# Designing a nanobody against a Bacillaceae TPP-binding domain protein

The target is a thiamine pyrophosphate enzyme TPP-binding domain-containing protein from Bacillaceae.

Target sequence: MMSRMDALKVLYTYTENIPVISSCGNTSREWASLGRRDNHLYMVDTMGLTPSVAIGVSLAIEDSGFKKCIGIEGDGGVLMNPNSLASASYLQPEKWLLIVFDNGCFGSTGGQTSFASKIDIAGVARGFQLETLAVDNLEDFEKAVVTGLEAEGPFVIHAKINQENHKATFINDDPAVLAYKFSSFIEGEK

Starting nanobody, numbered sequentially along its chain: QVQLQESGGGLVQAGGSLRLSCAASGYTISDDFVAWYRQAPGKEREFVAAIFLSGRLSYADSVKGRFTISRDNAKNTVYLQMNSLKPEDTAVYYCAAWNNTYGRSRSYWGQGTQVTVSS

All structures and effects on binding described here come from computational prediction, not laboratory measurement.

## CDR2 and CDR3

Round 1 puts threonine in place of the binder's Arg56, phenylalanine in place of Ser58 and tryptophan in place of Ser105. The variant is predicted to lose affinity relative to the starting design, which remains the reference for comparison and further swaps. Arg56 and Ser58 originally hydrogen-bond to the backbone of target Glu152, and Ser105 to that of target Ala134. Bulky rings may disrupt these bonds, but the variant cannot be placed reliably.

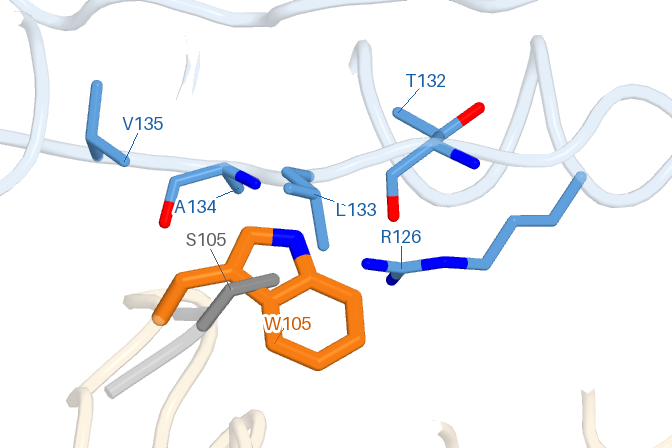
Tryptophan (new, orange) in place of Ser105 (old, gray), overlaid on the reference pose, with target residues including Leu133 and Ala134 in blue. In every panel, a dashed line is a polar contact in that particular model; the text counts only contacts that most of the models share.

Round 2 tries asparagine in place of Ser54, arginine in place of Ser58 and tyrosine in place of Trp98. Engagement likely fades, according to the prediction, and the new contacts are uncertain. Trp98 lies against target Leu133, Val135, Lys143 and Ala144, a largely nonpolar patch that tyrosine's smaller ring may cover less well.

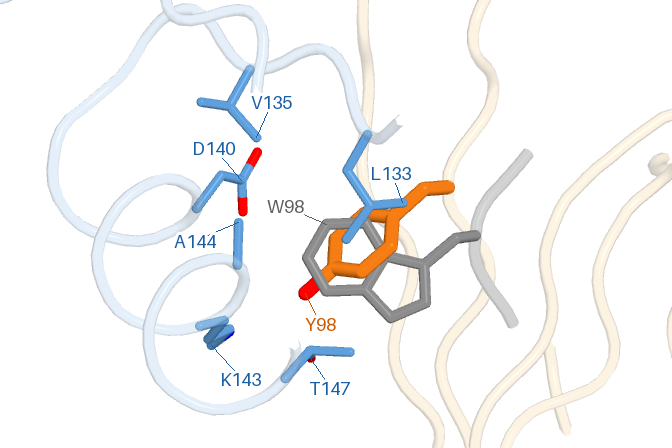
Tyrosine in place of Trp98, with target Leu133, Val135, Lys143 and Ala144.

Round 3 combines isoleucine in place of Arg56, serine in place of Trp98, leucine in place of Gly103 and methionine in place of Ser105. The computed verdict is a loss, with no dependable pose. Gly103 only grazes the target, so the likelier costs are the missing Trp98 ring and the hydrogen-bonding side chains at 56 and 105.

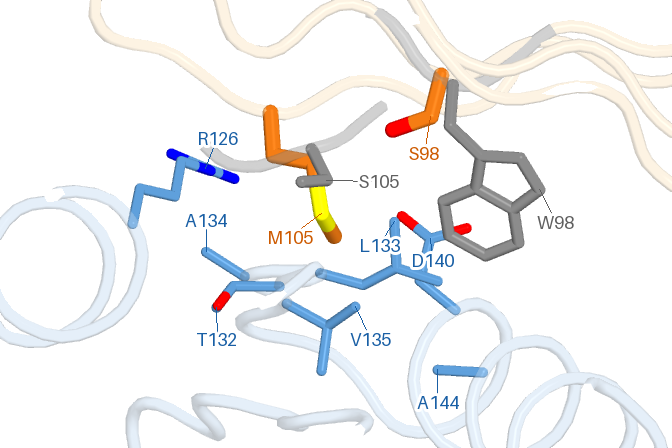
Methionine in place of Ser105 and serine in place of Trp98, overlaid on the reference pose beside target Leu133, Ala134 and Ala144.

Round 4 puts tryptophan in place of Asn100. As modelled, the binder may well bind more avidly, and it becomes the reference. Asparagine touches only target Arg126, through packing and a hydrogen bond. Tryptophan gives up the bond but spreads over target Ala122, Gly123, Arg126 and Ala134, where small residues plausibly leave room for a flat ring. The binder's Phe33 also gains contact with target Glu131.

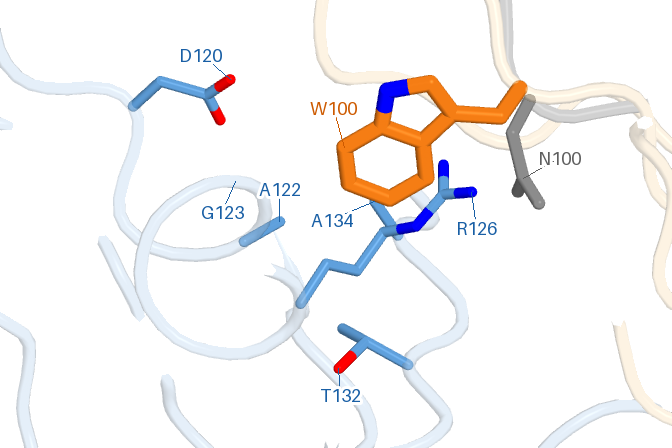
Tryptophan in place of Asn100, with target Ala122, Gly123, Arg126 and Ala134.

Round 5 introduces arginine in place of Phe52, tyrosine in place of Arg56, glycine in place of Ser58 and aspartate in place of Ser107. The variant is expected to lose much affinity, and its position is unresolved. In the reference, Phe52 rests on target Glu131 and Ala151, while Arg56 and Ser58 bond to the backbone of the target's Glu152 loop. Ser107 bonds to target Asp140, which an aspartate could repel.

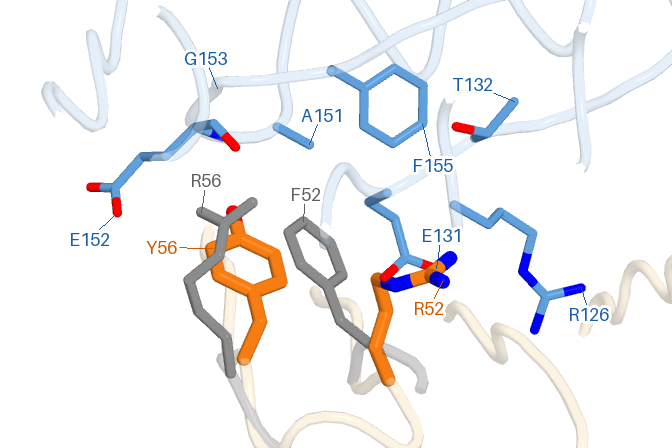
Tyrosine in place of Arg56 and arginine in place of Phe52, overlaid on the reference pose beside target Glu131, Ala151 and Glu152.

Round 6 tests arginine in place of Ser54. Predicted engagement likely remains steady, and the swap is not kept. Serine merely brushes target Glu131, whereas the longer arginine reaches target Gln129 and hydrogen-bonds to its side chain and backbone. Meanwhile the binder's Arg104 loses its salt bridge to target Asp136, perhaps cancelling the benefit.

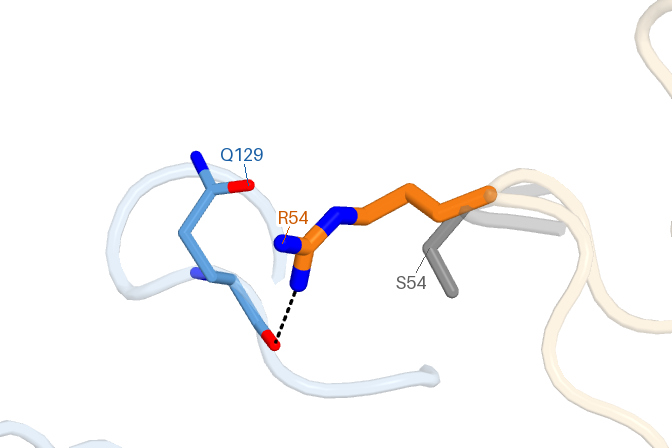
Arginine in place of Ser54, with target Gln129.

## The target strand around Ala134

Round 7 puts glutamate in place of Ser105. The predicted verdict is a large loss, without a reliable pose. Serine sits against target Leu133 and Ala134, bonding to the Ala134 backbone through both its own backbone and its hydroxyl. Such close pairing probably leaves little room for a longer side chain, and nearby target Asp136 may disfavor the charge.

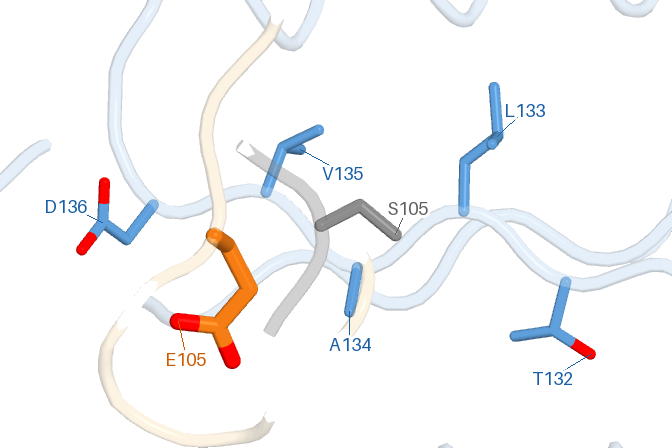
Glutamate in place of Ser105, overlaid on the reference pose beside target Leu133, Ala134 and Asp136.

Round 8 pairs isoleucine in place of Phe33 with tyrosine in place of Arg104. The binder may well bind far less avidly, the prediction suggests. The swaps remove a ring lying on target Glu131, Thr147 and Phe155, and a salt bridge to target Asp136. What replaces these contacts is unclear, since no convincing complex emerges.

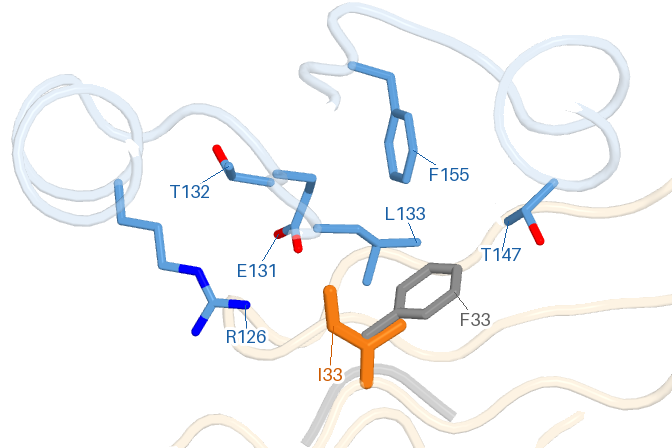
Isoleucine in place of Phe33, with target Glu131, Thr147 and Phe155.

## CDR2 and the target loop around Glu152

Round 9 uses arginine in place of Ser54 and lysine in place of Arg56. The variant is predicted to gain affinity and becomes the reference. Since Arg54 alone is neutral, the lysine appears to matter, by itself or in partnership. The contacts do not explain why. Arg56's bonds to the target backbone from Glu152 to Pro154 give way to glancing contacts, Arg54 only skims target Gln129, and the binder's Arg45 approaches the like-charged target Lys143.

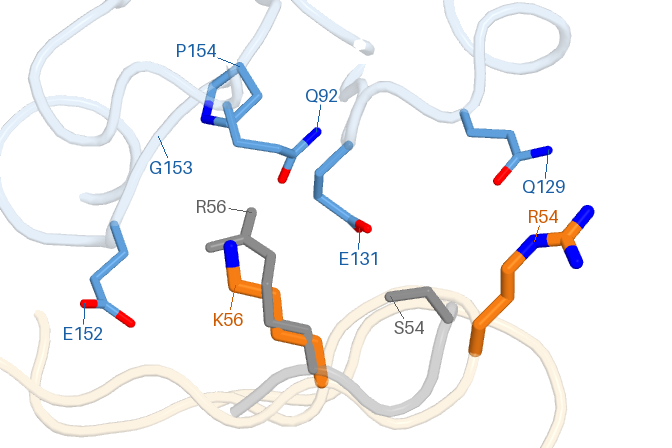
Lysine in place of Arg56 and arginine in place of Ser54, with target Gln92, Gln129 and Glu152.

Round 10 places glycine in place of Leu57 and phenylalanine in place of Ser58. Modelled engagement likely fades sharply, leaving the pose uncertain. Leu57 has no lasting target contact, but glycine could loosen the binder's backbone. Phenylalanine lacks the hydroxyl with which Ser58 bonds to the backbone of target Glu152.

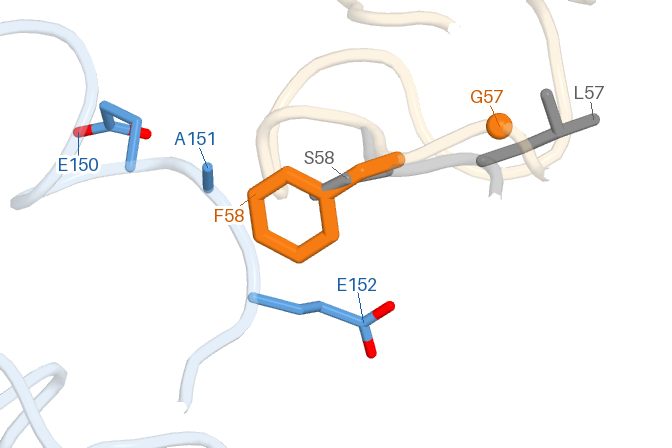
Phenylalanine in place of Ser58 and glycine in place of Leu57, overlaid on the reference pose beside target Glu150, Ala151 and Glu152.

## The middle of CDR3

Round 11 tries glutamate in place of Gly103 and aspartate in place of Ser105. The computed verdict is a heavy loss, with no trustworthy placement. Gly103 lies at the edge of target Asp120, so glutamate may meet repulsion there. Aspartate, in turn, cannot donate the hydrogen bond that Ser105's hydroxyl offers target Ala134.

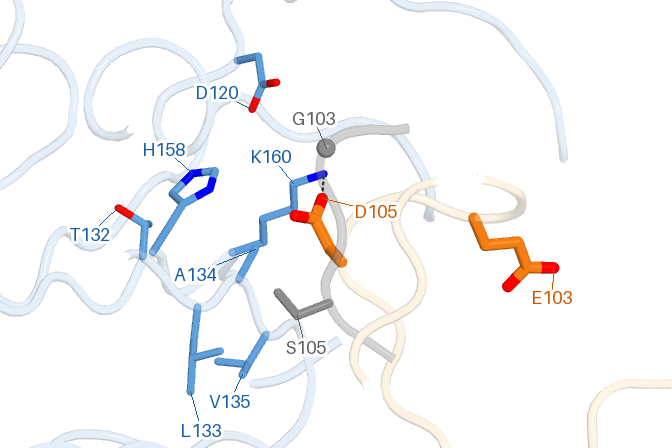
Aspartate in place of Ser105 and glutamate in place of Gly103, with target Asp120, Leu133 and Ala134.

Round 12 isolates tyrosine in place of Arg104. On this prediction, the binder may well bind less avidly. Tyrosine still touches target Asp136 but cannot form arginine's salt bridge, and in this setting its packing seems too limited to compensate.

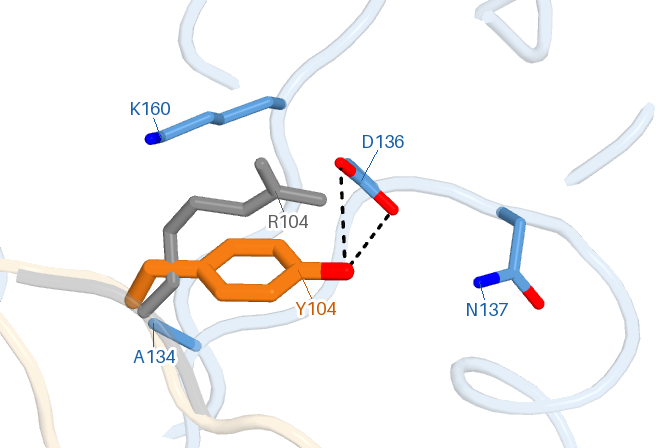
Tyrosine in place of Arg104, with target Ala134, Asp136 and Lys160.

Round 13 puts serine in place of Trp100. The variant is predicted to lose a great deal of affinity. Broad packing across target Ala122, Gly123, Arg126 and Ala134 shrinks to a hydrogen bond from serine's backbone to Arg126. The binder's Ser105 also shifts toward target Val135 and Asp136, losing its bonds to Ala134. In this reference, the ring apparently helps hold CDR3 in register.

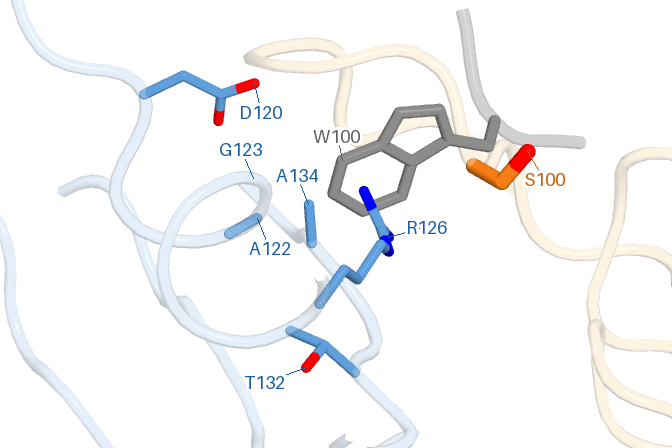
Serine in place of Trp100, with target Ala122, Gly123, Arg126 and Ala134.

## Across the CDR loops

Round 14 combines tyrosine in place of Leu53, phenylalanine in place of Leu57, arginine in place of Ser58 and tyrosine in place of Trp98. Computed engagement likely falls steeply, and no clear pose is found. Leu53 bonds to target Glu131 through its backbone, which another residue could supply, and Leu57 makes no steady contact. Suspicion therefore falls on losing Ser58's hydrogen bond and Trp98's packing, the same pair of swaps seen in round 2.

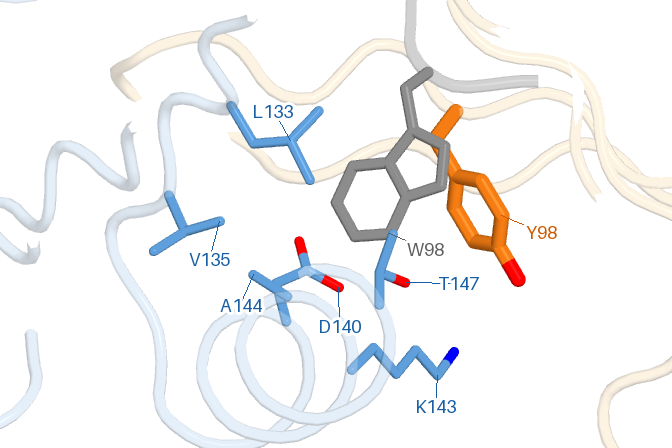
Tyrosine in place of Trp98, with target Leu133, Lys143, Ala144 and Thr147.

Round 15 introduces threonine in place of Phe52, arginine in place of Gly103 and leucine in place of Ser107. The predicted verdict is a gain, and all three enter the reference. Where glycine hardly reaches the target, Arg103 forms a salt bridge with target Asp120 and bonds to the backbone of target Ile119. Thr52 keeps contact with target Glu131 but releases Ala151 and Phe155. Leu107 trades a hydrogen bond to target Asp140 for packing against Lys143.

Elsewhere, the binder's Lys56 gains a bond to target Gln92, its Tyr37 switches from target Thr147 to Glu150, and its Arg45 no longer crowds target Lys143. The new charge pair is an attractive explanation, but no swap is tested separately.

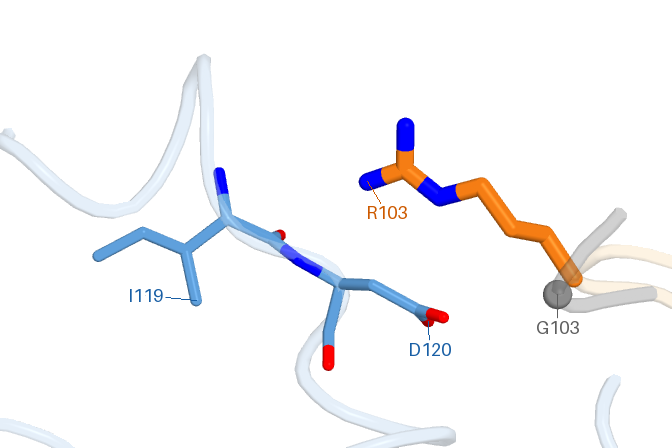
Arginine in place of Gly103, with target Ile119 and Asp120.

Round 16 puts tyrosine in place of both Lys56 and Ser105. As modelled, the binder may well bind much less avidly, and its placement is doubtful. Lys56 bonds to target Gln92 and the Gly153 backbone while lying against Glu152, and Ser105 pairs with target Ala134. Tyrosine removes a complementary charge at the first site and probably crowds the second.

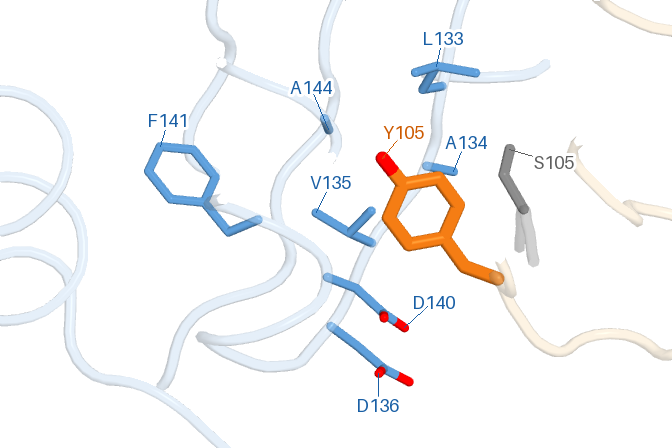
Tyrosine in place of Ser105, overlaid on the reference pose beside target Leu133, Ala134 and Val135.

Round 17 brings isoleucine in place of Phe33, methionine in place of Leu53, serine in place of Trp100 and tyrosine in place of Arg104. The variant is predicted to gain affinity and becomes the reference. Ile33 retains contact with target Glu131, Thr147 and Phe155, exchanging Ala151 for Leu133. Met53 preserves the backbone bond to target Glu131, while Ser100 gives up the ring's packing and scarcely meets the target. Tyr104 forfeits salt bridges to target Asp136 and Asp140 but lies across Ala134, Val135, Asp136 and Lys160.

Other binder residues adjust. Arg106 takes up a salt bridge to target Asp136, Arg54 bonds to the backbone of target Gln129, Ser58 moves its bond to the backbone of target Glu150, and Arg103 loses its bond to target Ile119 and its packing against Asp120.

Three of these swaps appear in the predicted losses of rounds 8, 12 and 13. Here Arg106 may cover the acidic site while tyrosine packs more widely, although the contacts do not show why Trp100 becomes dispensable.

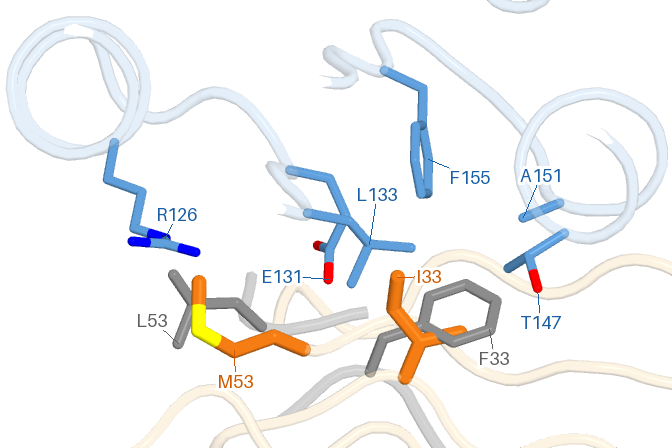
Isoleucine in place of Phe33 and methionine in place of Leu53, with target Glu131, Leu133, Thr147 and Phe155.

## The whole interface

The round 17 design is the best overall, with a confidently modelled interface and a large predicted improvement over the start.

Final sequence: QVQLQESGGGLVQAGGSLRLSCAASGYTISDDIVAWYRQAPGKEREFVAAITMRGKLSYADSVKGRFTISRDNAKNTVYLQMNSLKPEDTAVYYCAAWNSTYRYSRLYWGQGTQVTVSS

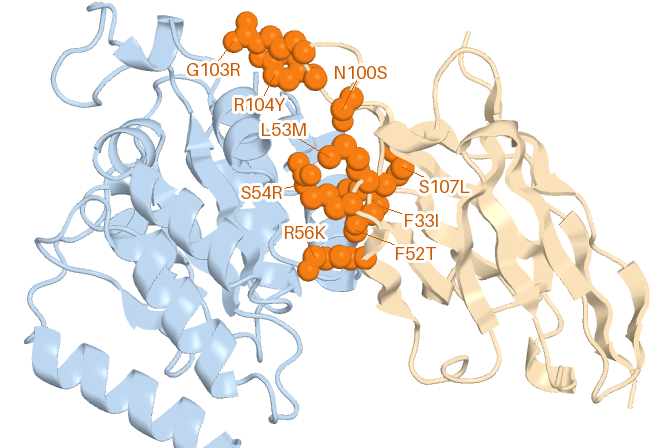
The final complex, with the target pale blue, the binder pale orange and side chains that differ from the start as orange spheres.

The predictions favor a small hydrogen-bond donor at binder position 105, where serine pairs with the backbone of target Ala134. They also favor keeping Trp98 against target Leu133 and the neighboring helix, and Ser58 beside the target backbone near Ala151. Every variant replacing one of these fares worse, although only position 105 is tested alone. Nonpolar side chains at 33 and 107 add packing, supported by framework contacts from Tyr37, Phe47 and Asp61.

Around this core, the predictions favor positive charges facing the target's acids: Lys56 at target Glu152, and arginine at 104 or 106 near target Asp136 and Asp140. The best choices at 33, 100 and 104 depend on the surrounding sequence, so a rejected swap can merit another test once the reference changes. The changes to avoid, on these predictions, are bulk at 58 or 105, a smaller side chain at 98, and new acidic residues at 103, 105 or 107.